# Nanobody variants against a Planctomycetota TfoX N-terminal domain-containing protein

Target, a TfoX N-terminal domain-containing protein from Planctomycetota: MAYNEEISSRIFRLLRRRKGLSGKKMFGGFAYLLHGNLCCGVRDDYLILRVGPDAYQQFLQSPHTREFAPAGRVMRGWVVVEQEGFEGEDDLQRLITQAVDFTLSLPPKDAA

Starting nanobody (VHH): QGQLVESGGGLVQPGGSLRLSCADAGDLSGSYYLAWYRQAPGKERELVARINFLGGTNYADFVKGRFTISRDNAKSTLYLQMNSLKPEDTAMYYCARTDYVSFSGPTYRYWGQGTRVTVSA

A model of the two together, with the target as the first chain:
């Protein structure tokens, strides 16, 4: 399992007060969930974001951003952001907020 | 911000058991890592066990399956169950927490005052 815990802990600090936060090992790395819905994650040194189908094409135009294709199959609505795209905390916060906003728009997948 | 407070230390015979508790009046769930450290007289403080946000645990080699770290987020409490205690386990035991991890691992920013464990015949 390969993910940079420095990056994962930066995301954790942004999410730790959110209701429904959980985490699991996924995508060969670490993923955060909100109310049972996958939101974002880290693998190696890159950020994985669930931005949704409506924002997807716009996000792909952003610098340091590419398609997420974990088994050679593109997952529409998901992007990868390279480390250069979130070096600053403000940049990371903006990116995570977009993923949170989309994820909270989904029906909860409550286990309880 | 809460203060970390350890309890559960005491005097115990070799082979005995103790359960250490660490309470945070604030919120332990806001921590990426929680850990137990110990310091014997004349020695440096050393990691005993740590537990991350996912529940993943790491133990020092000297633990050898005798201790178990766990957390109860609802009670905001970290535990260390210590079994098969040896005289070498005599030390002050400290809990620690952080939400920050660097290249070399977690850097703990909050520490308790410690609870004393004495293992003697």
């Amino acid at each position: 399992m390969a993910y940079n815990e420095e990056i994962s802990s930066r995301i954790f600090r942004l999410l730790r007060r959110r209701k429904g936060l959980s985490g699991k090992k996924m995508f060969g790395g670490f993923a955060y969930l909100l109310h049972g819905n996958l939101c974002c994650g880290v693998r190696d040194d890159y950020l994985i974001l669930r931005v949704g189908p409506d924002a997807y094409q716009q996000f792909l135009q952003s610098p340091h951003t590419r398609e997420f294709a974990p088994a050679g199959r593109v997952m529409r609505g998901w992007v990868v952001v390279e480390q250069e795209g979130f070096e600053g905390e403000d940049d990371l916060q903006r990116l995570i907020t977009q993923a949170v906003d989309f994820t909270l728009s989904l029906p909860p997948k409550d286990a309880a | 911000q809460g203060q970390l407070v350890e309890s559960g230390g005491g005097l115990v015979q070799p082979g005995g058991s103790l359960r250490l508790s660490c309470a945070d009046a604030g919120d332990l769930s806001g921590s990426y890592y929680l850990a137990w450290y110990r310091q014997a007289p004349g020695k440096e403080r050393e990691l005993v066990a740590r537990i991350n946000f996912l529940g993943g645990t790491n133990y020092a080699d000297f633990v050898k399956g005798r201790f178990t770290i766990s957390r109860d987020n609802a009670k905001s409490t970290l535990y260390l169950q210590m079994n098969s205690l040896k005289p070498e386990d005599t030390a002050m035991y400290y809990c620690a927490r952080t939400d920050y991890v660097s290249f070399s691992g977690p850097t703990y920013r909050y520490w308790g005052q410690g609870t004393r464990v004495t293992v003697s015949a």

The site combined a target helix, running from acidic E5 and E6 past S8, S9 and F12 to basic R13 and R16, with neighbouring strands carrying L21 to K25 and F30 to Y32. In the starting binder, CDR1 (G30, Y32, Y33) and CDR3 (D99, V101) met the helix, while CDR2 (F53, L54) reached the strands. Numbering is sequential along each chain and follows no antibody scheme.

All structures were computed, so every effect on binding is a prediction rather than a measurement. Each design was made from, and compared with, the parent, meaning the best design up to that point. Changes always refer to the binder.

1. Y33->D + D99->S + F103->I was predicted to destabilize the complex severely, and the starting design remained the parent. No reliable binding mode emerged. Binder Y33 had hydrogen-bonded to target E5, where an aspartate would face a like charge, and serine could not keep the salt bridge from binder D99 to target R16. Either seemed a likelier cause than the loss of binder F103, which had only grazed target E6.

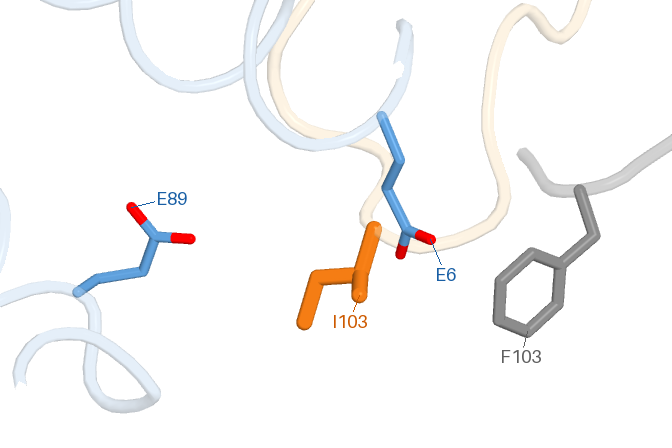
F103->I laid onto the parent's pose near target E6 and E89, with the old side chain in gray, the new one in orange and target residues in blue. Throughout, dashed lines are the polar contacts of just the one model drawn; a bond that most other predictions lack is treated as absent in the text.

2. Y32->I + F53->L + Y100->F was predicted to bind far worse, and the binder could not be placed with confidence. Binder Y32 had lain along the helix from target E5 to F12, hydrogen-bonding to E5 and S8, and isoleucine offers neither its ring nor its hydroxyl. Binder F53 had sat against target F12 and the strands, while binder Y100 had made little contact. The three effects could not be separated.

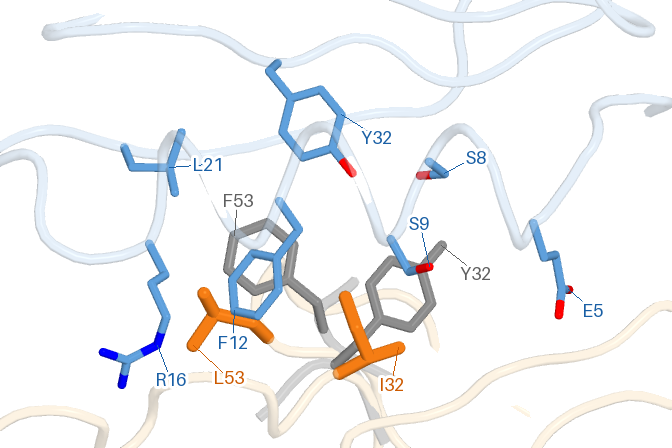
Y32->I + F53->L, with target E5, S8, S9, F12, L21 and Y32.

3. Y32->K was predicted to be severely damaging on its own, leaving no dependable pose. A lysine might in principle pair with target E5, but its flexible, charged chain is a poor substitute for a flat ring against target S9 and F12. This stretch of helix appeared to need the tyrosine's combination of packing and hydrogen bonding.

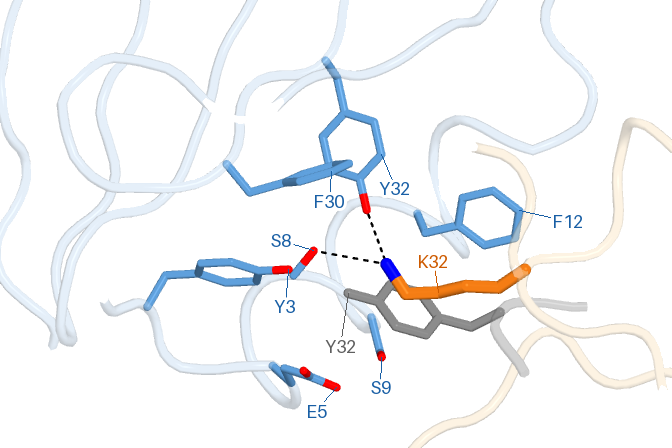
Y32->K, with target E5, S8, S9 and F12 among the surrounding residues.

4. L28->I + F103->K was predicted to bind better and became the parent. Binder position 28 had no consistent target contact with either side chain, and position 103 only brushed target E6 before and after, so direct contacts did not explain the gain. Lysine may have suited the acidic end of the helix better than phenylalanine, but neither change was tried alone.

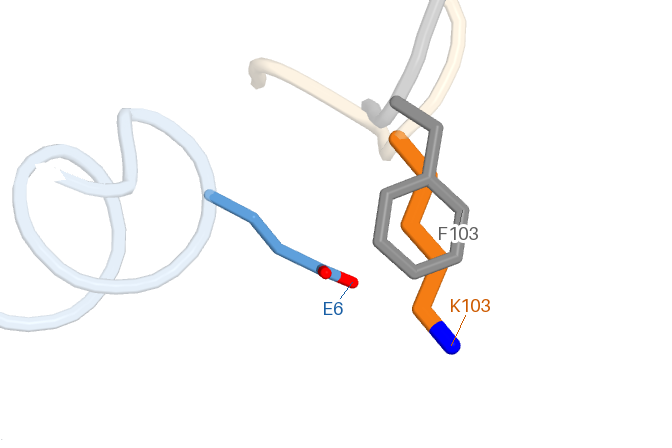
F103->K beside target E6.

5. S29->N + F53->V was predicted to be tolerated, with no real gain, and the parent was kept. Binder position 29 stayed at the fringe of target F12. In this parent, binder F53 rested on target F12, F30 and Y32, whereas valine reached only target F30. The aromatic patch thus seemed able to accept a smaller hydrophobic partner.

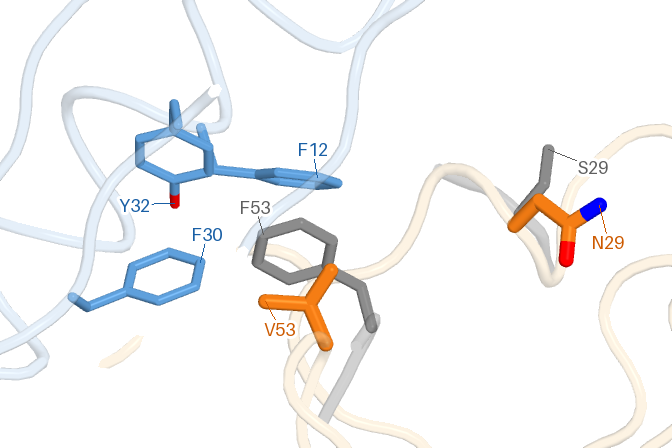
S29->N + F53->V, with target F12, F30 and Y32.

6. With F53->Y + D99->T, the complex was predicted to be strongly destabilized, and no clear pose formed. Tyrosine added a hydroxyl where binder F53 had met the target's aromatic patch. Threonine removed the charge of binder D99, which had paired with target R16 while lying against R13. Burying a polar group and losing a salt bridge were both plausible costs.

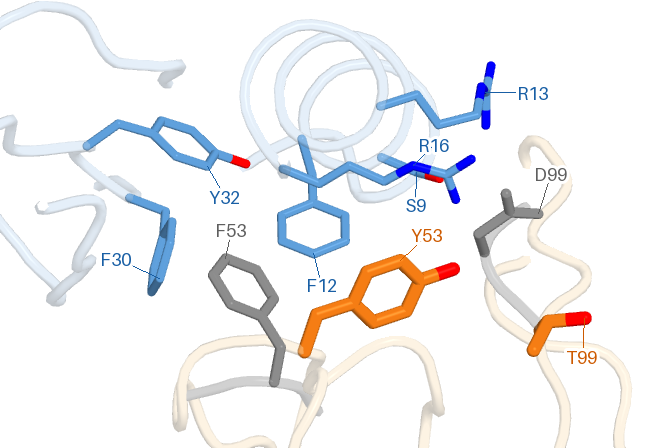
F53->Y + D99->T, with target F12, R13, R16, F30 and Y32.

7. V101->H was predicted to bind worse. Binder V101 had fitted against target E5 and S9, with a backbone hydrogen bond to S9. Histidine lay against target E5 and E6 instead and gave up that bond. Elsewhere, binder Y32 lost its hydrogen bond to target E5 and binder F53 lost its packing against target F30, suggesting that the larger side chain shifted the way the nanobody sat.

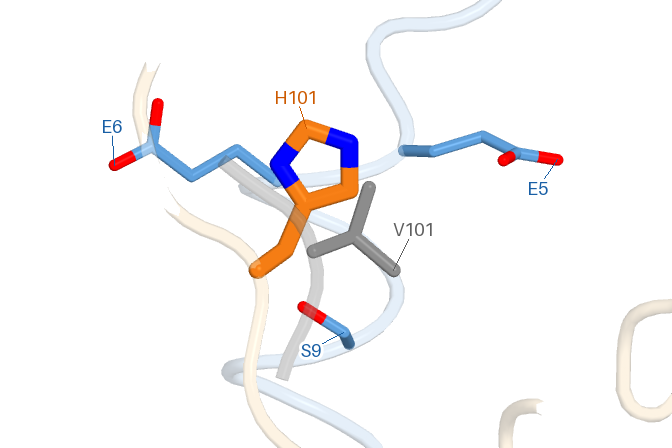
V101->H beside target E5, E6 and S9.

8. Y32->N + Y100->N + V101->H was predicted to be highly damaging, and the modelled position of the binder was uncertain. Asparagine can form hydrogen bonds but probably lacked the reach and surface of binder Y32 along the helix. The design also removed the ring of binder Y100, which leaned on target R13 in this parent, and included the histidine that had been unfavorable alone.

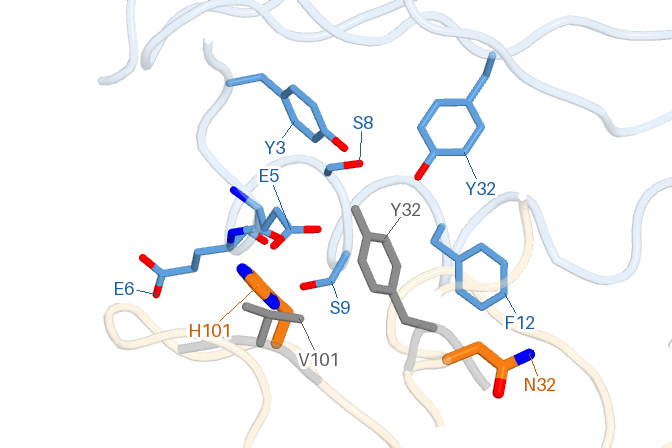
Y32->N + V101->H laid onto the parent's pose, with target E5, E6, S8, S9 and F12.

9. Y32->N + Y33->H + Y100->W was predicted to bind much worse. Both of the binder tyrosines that hydrogen-bonded to target E5 gave way to shorter residues, and a bulkier ring replaced the one beside target R13. A weaker hold on E5 was a reasonable explanation, although there was no trustworthy pose from which to read new contacts.

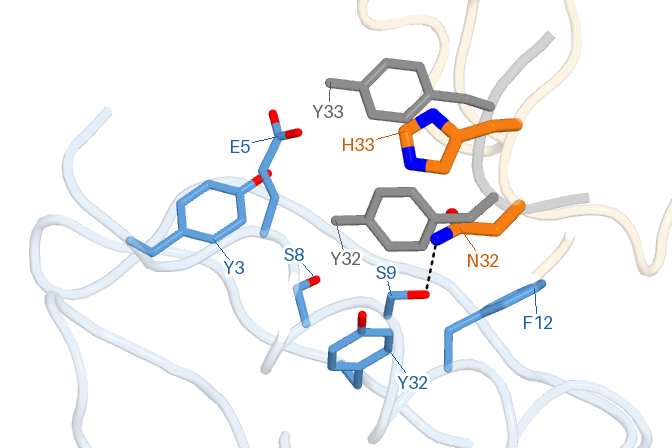
Y32->N + Y33->H, with target Y3, E5, S8, S9 and F12.

10. S29->D + G30->A + F53->L left predicted binding about the same and was not carried forward. Binder D29 had no lasting target contact, and binder A30 only skimmed target F12 and R16, without glycine's backbone hydrogen bond to R16. Leucine at binder 53 kept only the contact with target F30, as valine had. Its acceptance here suggested that it had not been the main problem in design 2.

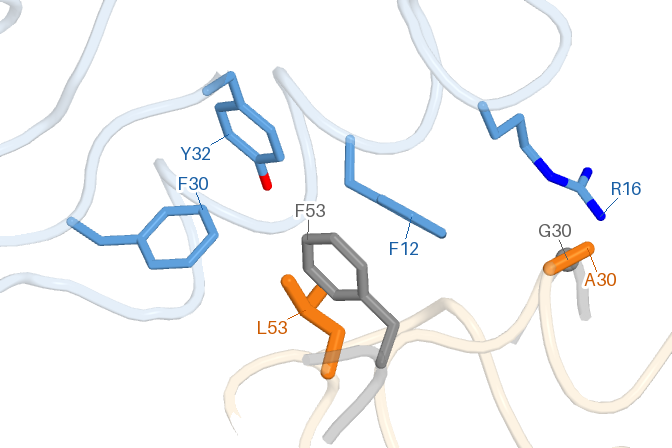
G30->A + F53->L, with target F12, R16, F30 and Y32.

11. Y33->R + Y100->D was predicted to destabilize the complex greatly. The charges looked complementary, with arginine replacing the tyrosine at target E5 and aspartate replacing the one at target R13, yet no convincing pose resulted. Opposite charges apparently could not make up for the shape and packing of one or both rings.

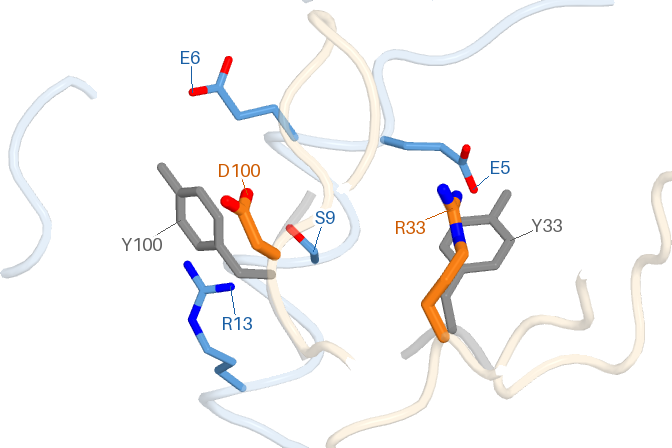
Y33->R + Y100->D laid onto the parent's pose, with target E5, E6, S9 and R13.

12. For F53->I + D99->E + P106->R, the prediction was far worse binding, with no well-defined complex. Binder P106 had made no regular target contact, and side chains resembling isoleucine had been tolerated at binder 53. That cast suspicion on glutamate, whose extra length may have spoiled the fit of binder D99 against target R13 and R16. Losing the proline could also have reshaped CDR3.

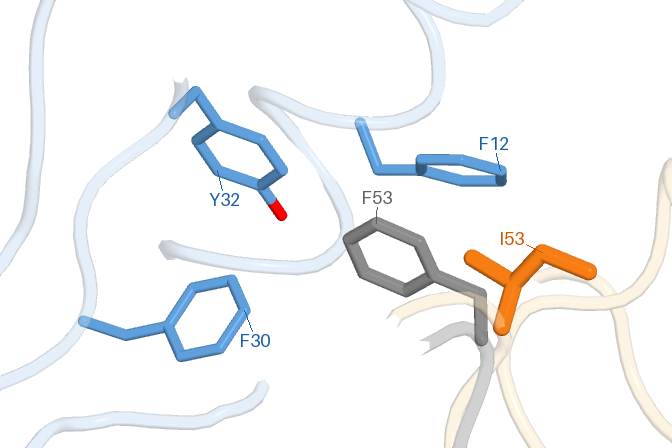
F53->I, with target F12, F30 and Y32.

13. D27->Q + Y100->Q was predicted to be roughly neutral, so the parent stood. Binder Q27 came just within reach of target R16, where aspartate had made no steady contact. Binder Q100 kept only a glancing contact with target R13 in place of tyrosine's packing. The ring at 100 therefore looked dispensable, which pointed toward the accompanying changes in designs 2, 8, 9 and 11.

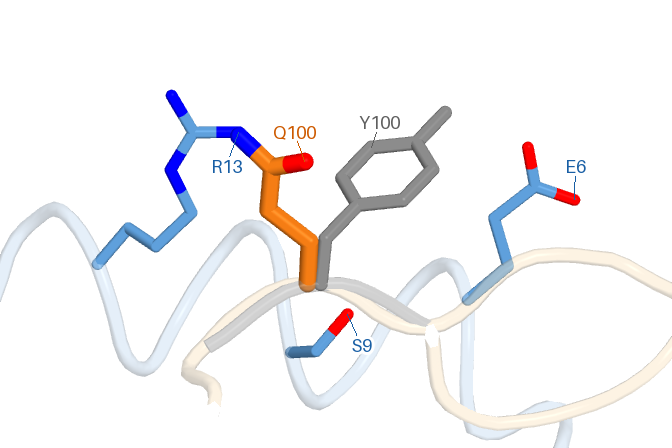
Y100->Q near target E6, S9 and R13.

14. Y32->R + D99->N + K103->V was predicted to be very damaging and gave no reliable pose. Arginine at binder 32 echoed the lysine of design 3, trading the ring on the helix for a long cation. Asparagine kept the shape of binder D99 but not the charge that paired with target R16, and valine removed the lysine near target E6. The first change may have been enough by itself.

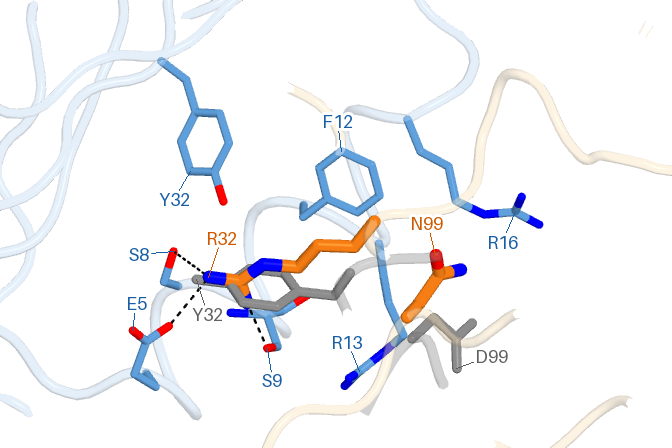
Y32->R + D99->N, with target E5, S8, S9, F12, R13 and R16.

15. D99->K + Y100->V was predicted to bind far worse, and the binder found no settled position. Lysine put a positive charge where binder D99 had met target R13 and R16, plausibly turning attraction into repulsion. Valine removed the neighbouring ring from target R13, though design 13 suggested that this was the lesser loss.

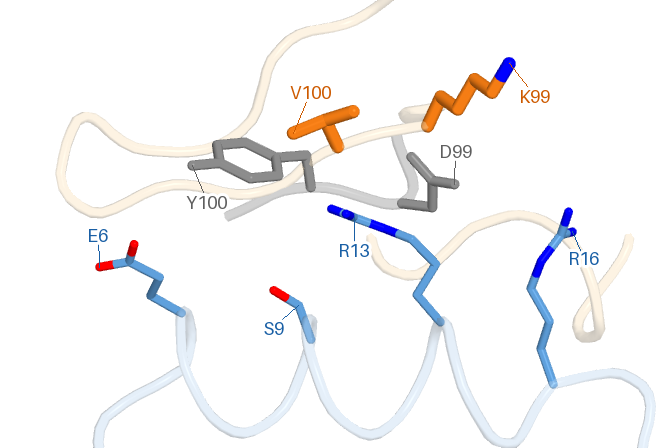
D99->K + Y100->V, with target E6, S9, R13 and R16.

16. S31->A was predicted to stabilize the complex greatly, and this design became the parent. Both side chains barely reached target F12, so the local contact did not account for the size of the effect. Farther away, binder K103 gained a backbone hydrogen bond to target E6. Removing the hydroxyl next to binder Y32 may have let CDR1, and with it the whole nanobody, settle more favorably.

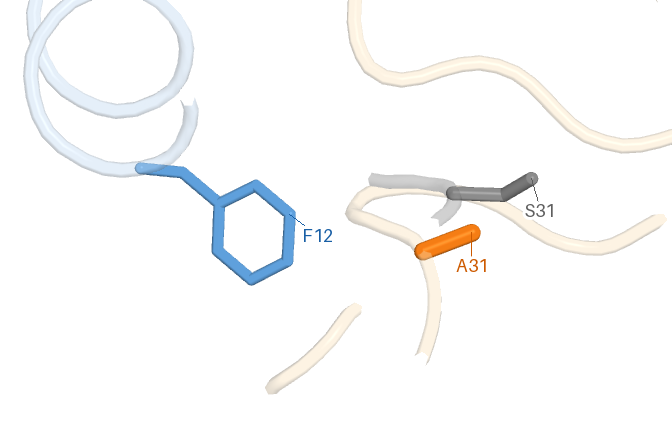
S31->A beside target F12.

17. G30->W was predicted to destabilize the complex sharply. Binder G30 touched target F12 and R16 only lightly in this parent, whereas tryptophan made a backbone hydrogen bond to R16 and lay against target R17. However, binder N52 and K103 lost their hydrogen bonds to target Y3 and E6 respectively, and binder F53 came away from target L21. Since alanine had been tolerated here, the bulky ring probably gained its contacts by displacing the rest of the interface.

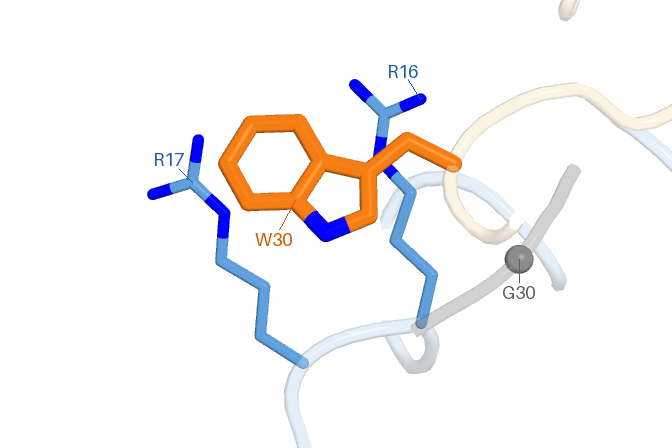
G30->W, with target R16 and R17.

18. N52->R was predicted to be strongly damaging. Binder N52 had hydrogen-bonded to target Y3 and E5, and arginine replaced that arrangement with a salt bridge to E5. Binder Y32 also stopped packing against target F30, and binder K103 lost its backbone bond to target E6. The short amide seemed to fit a space that the long side chain could not occupy without disturbing other contacts.

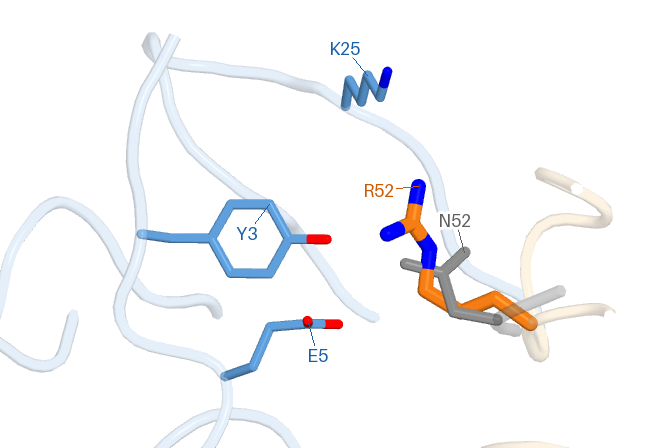
N52->R, with target Y3, E5 and K25.

19. S29->Y + L54->I + S102->N was predicted to be advantageous, and all three changes were kept. Binder S29 had hydrogen-bonded to the backbone of target R16 in this parent, while tyrosine reached the backbone of target R18, G20 and L21 and packed against L21. Binder I54 retained leucine's contacts with target G23, K24 and F30 and added target Y3 and K25. Binder position 102 remained marginal to target E6. The wider contacts at 29 and 54 were the likely sources of the gain, but neither was isolated.

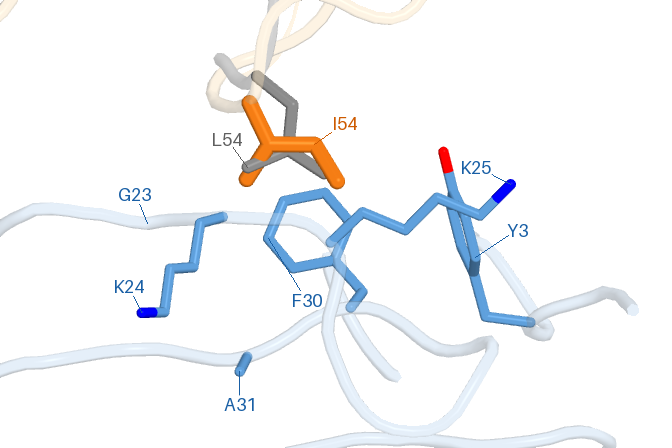
L54->I, with target Y3, G23, K24, K25, F30 and A31.

Design 19 ranked highest overall and was predicted to bind far better than the start. It carried L28->I + S29->Y + S31->A + L54->I + S102->N + F103->K.

Final sequence: QGQLVESGGGLVQPGGSLRLSCADAGDIYGAYYLAWYRQAPGKERELVARINFIGGTNYADFVKGRFTISRDNAKSTLYLQMNSLKPEDTAMYYCARTDYVNKSGPTYRYWGQGTRVTVSA

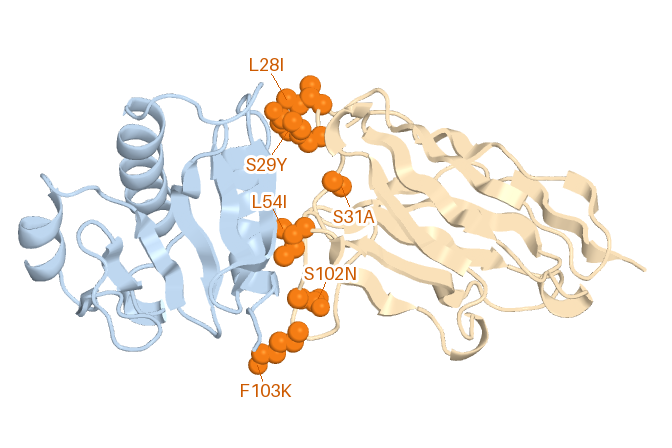
The whole final complex, with the target in pale blue, the binder in pale orange and side chains that differ from the start as orange spheres.

On the target helix, the predictions favored tyrosines at binder 32 and 33, both hydrogen-bonding to target E5, and an aspartate at binder 99 against target R13 and R16. Every design that altered one of these was predicted to bind far worse, although only position 32 was changed alone. A short polar asparagine at binder 52, linking target Y3 and E5, and a compact valine at binder 101 each outperformed a larger replacement.

On the strands, the predictions favored hydrophobic side chains at binder 53 and 54, with some latitude in size at 53. In CDR1 they favored a small residue at 30 and alanine over serine at 31, the only gain traced to a single change. A tyrosine at binder 29 reaching the target loop and a lysine at binder 103 near target E6 belonged to improved designs, without individual proof of benefit. Binder 27 and 100 accepted glutamine in an earlier parent, though binder D27 formed a salt bridge with target R16 in the final model.

The predictions argued against bulk at binder 30, 52 and 101, against removing or reversing the charge at 99, and against exchanging the tyrosines at 32 and 33 for charged residues, even apparently complementary ones. A new local contact did not help predicted binding when it came at the expense of contacts elsewhere on the site.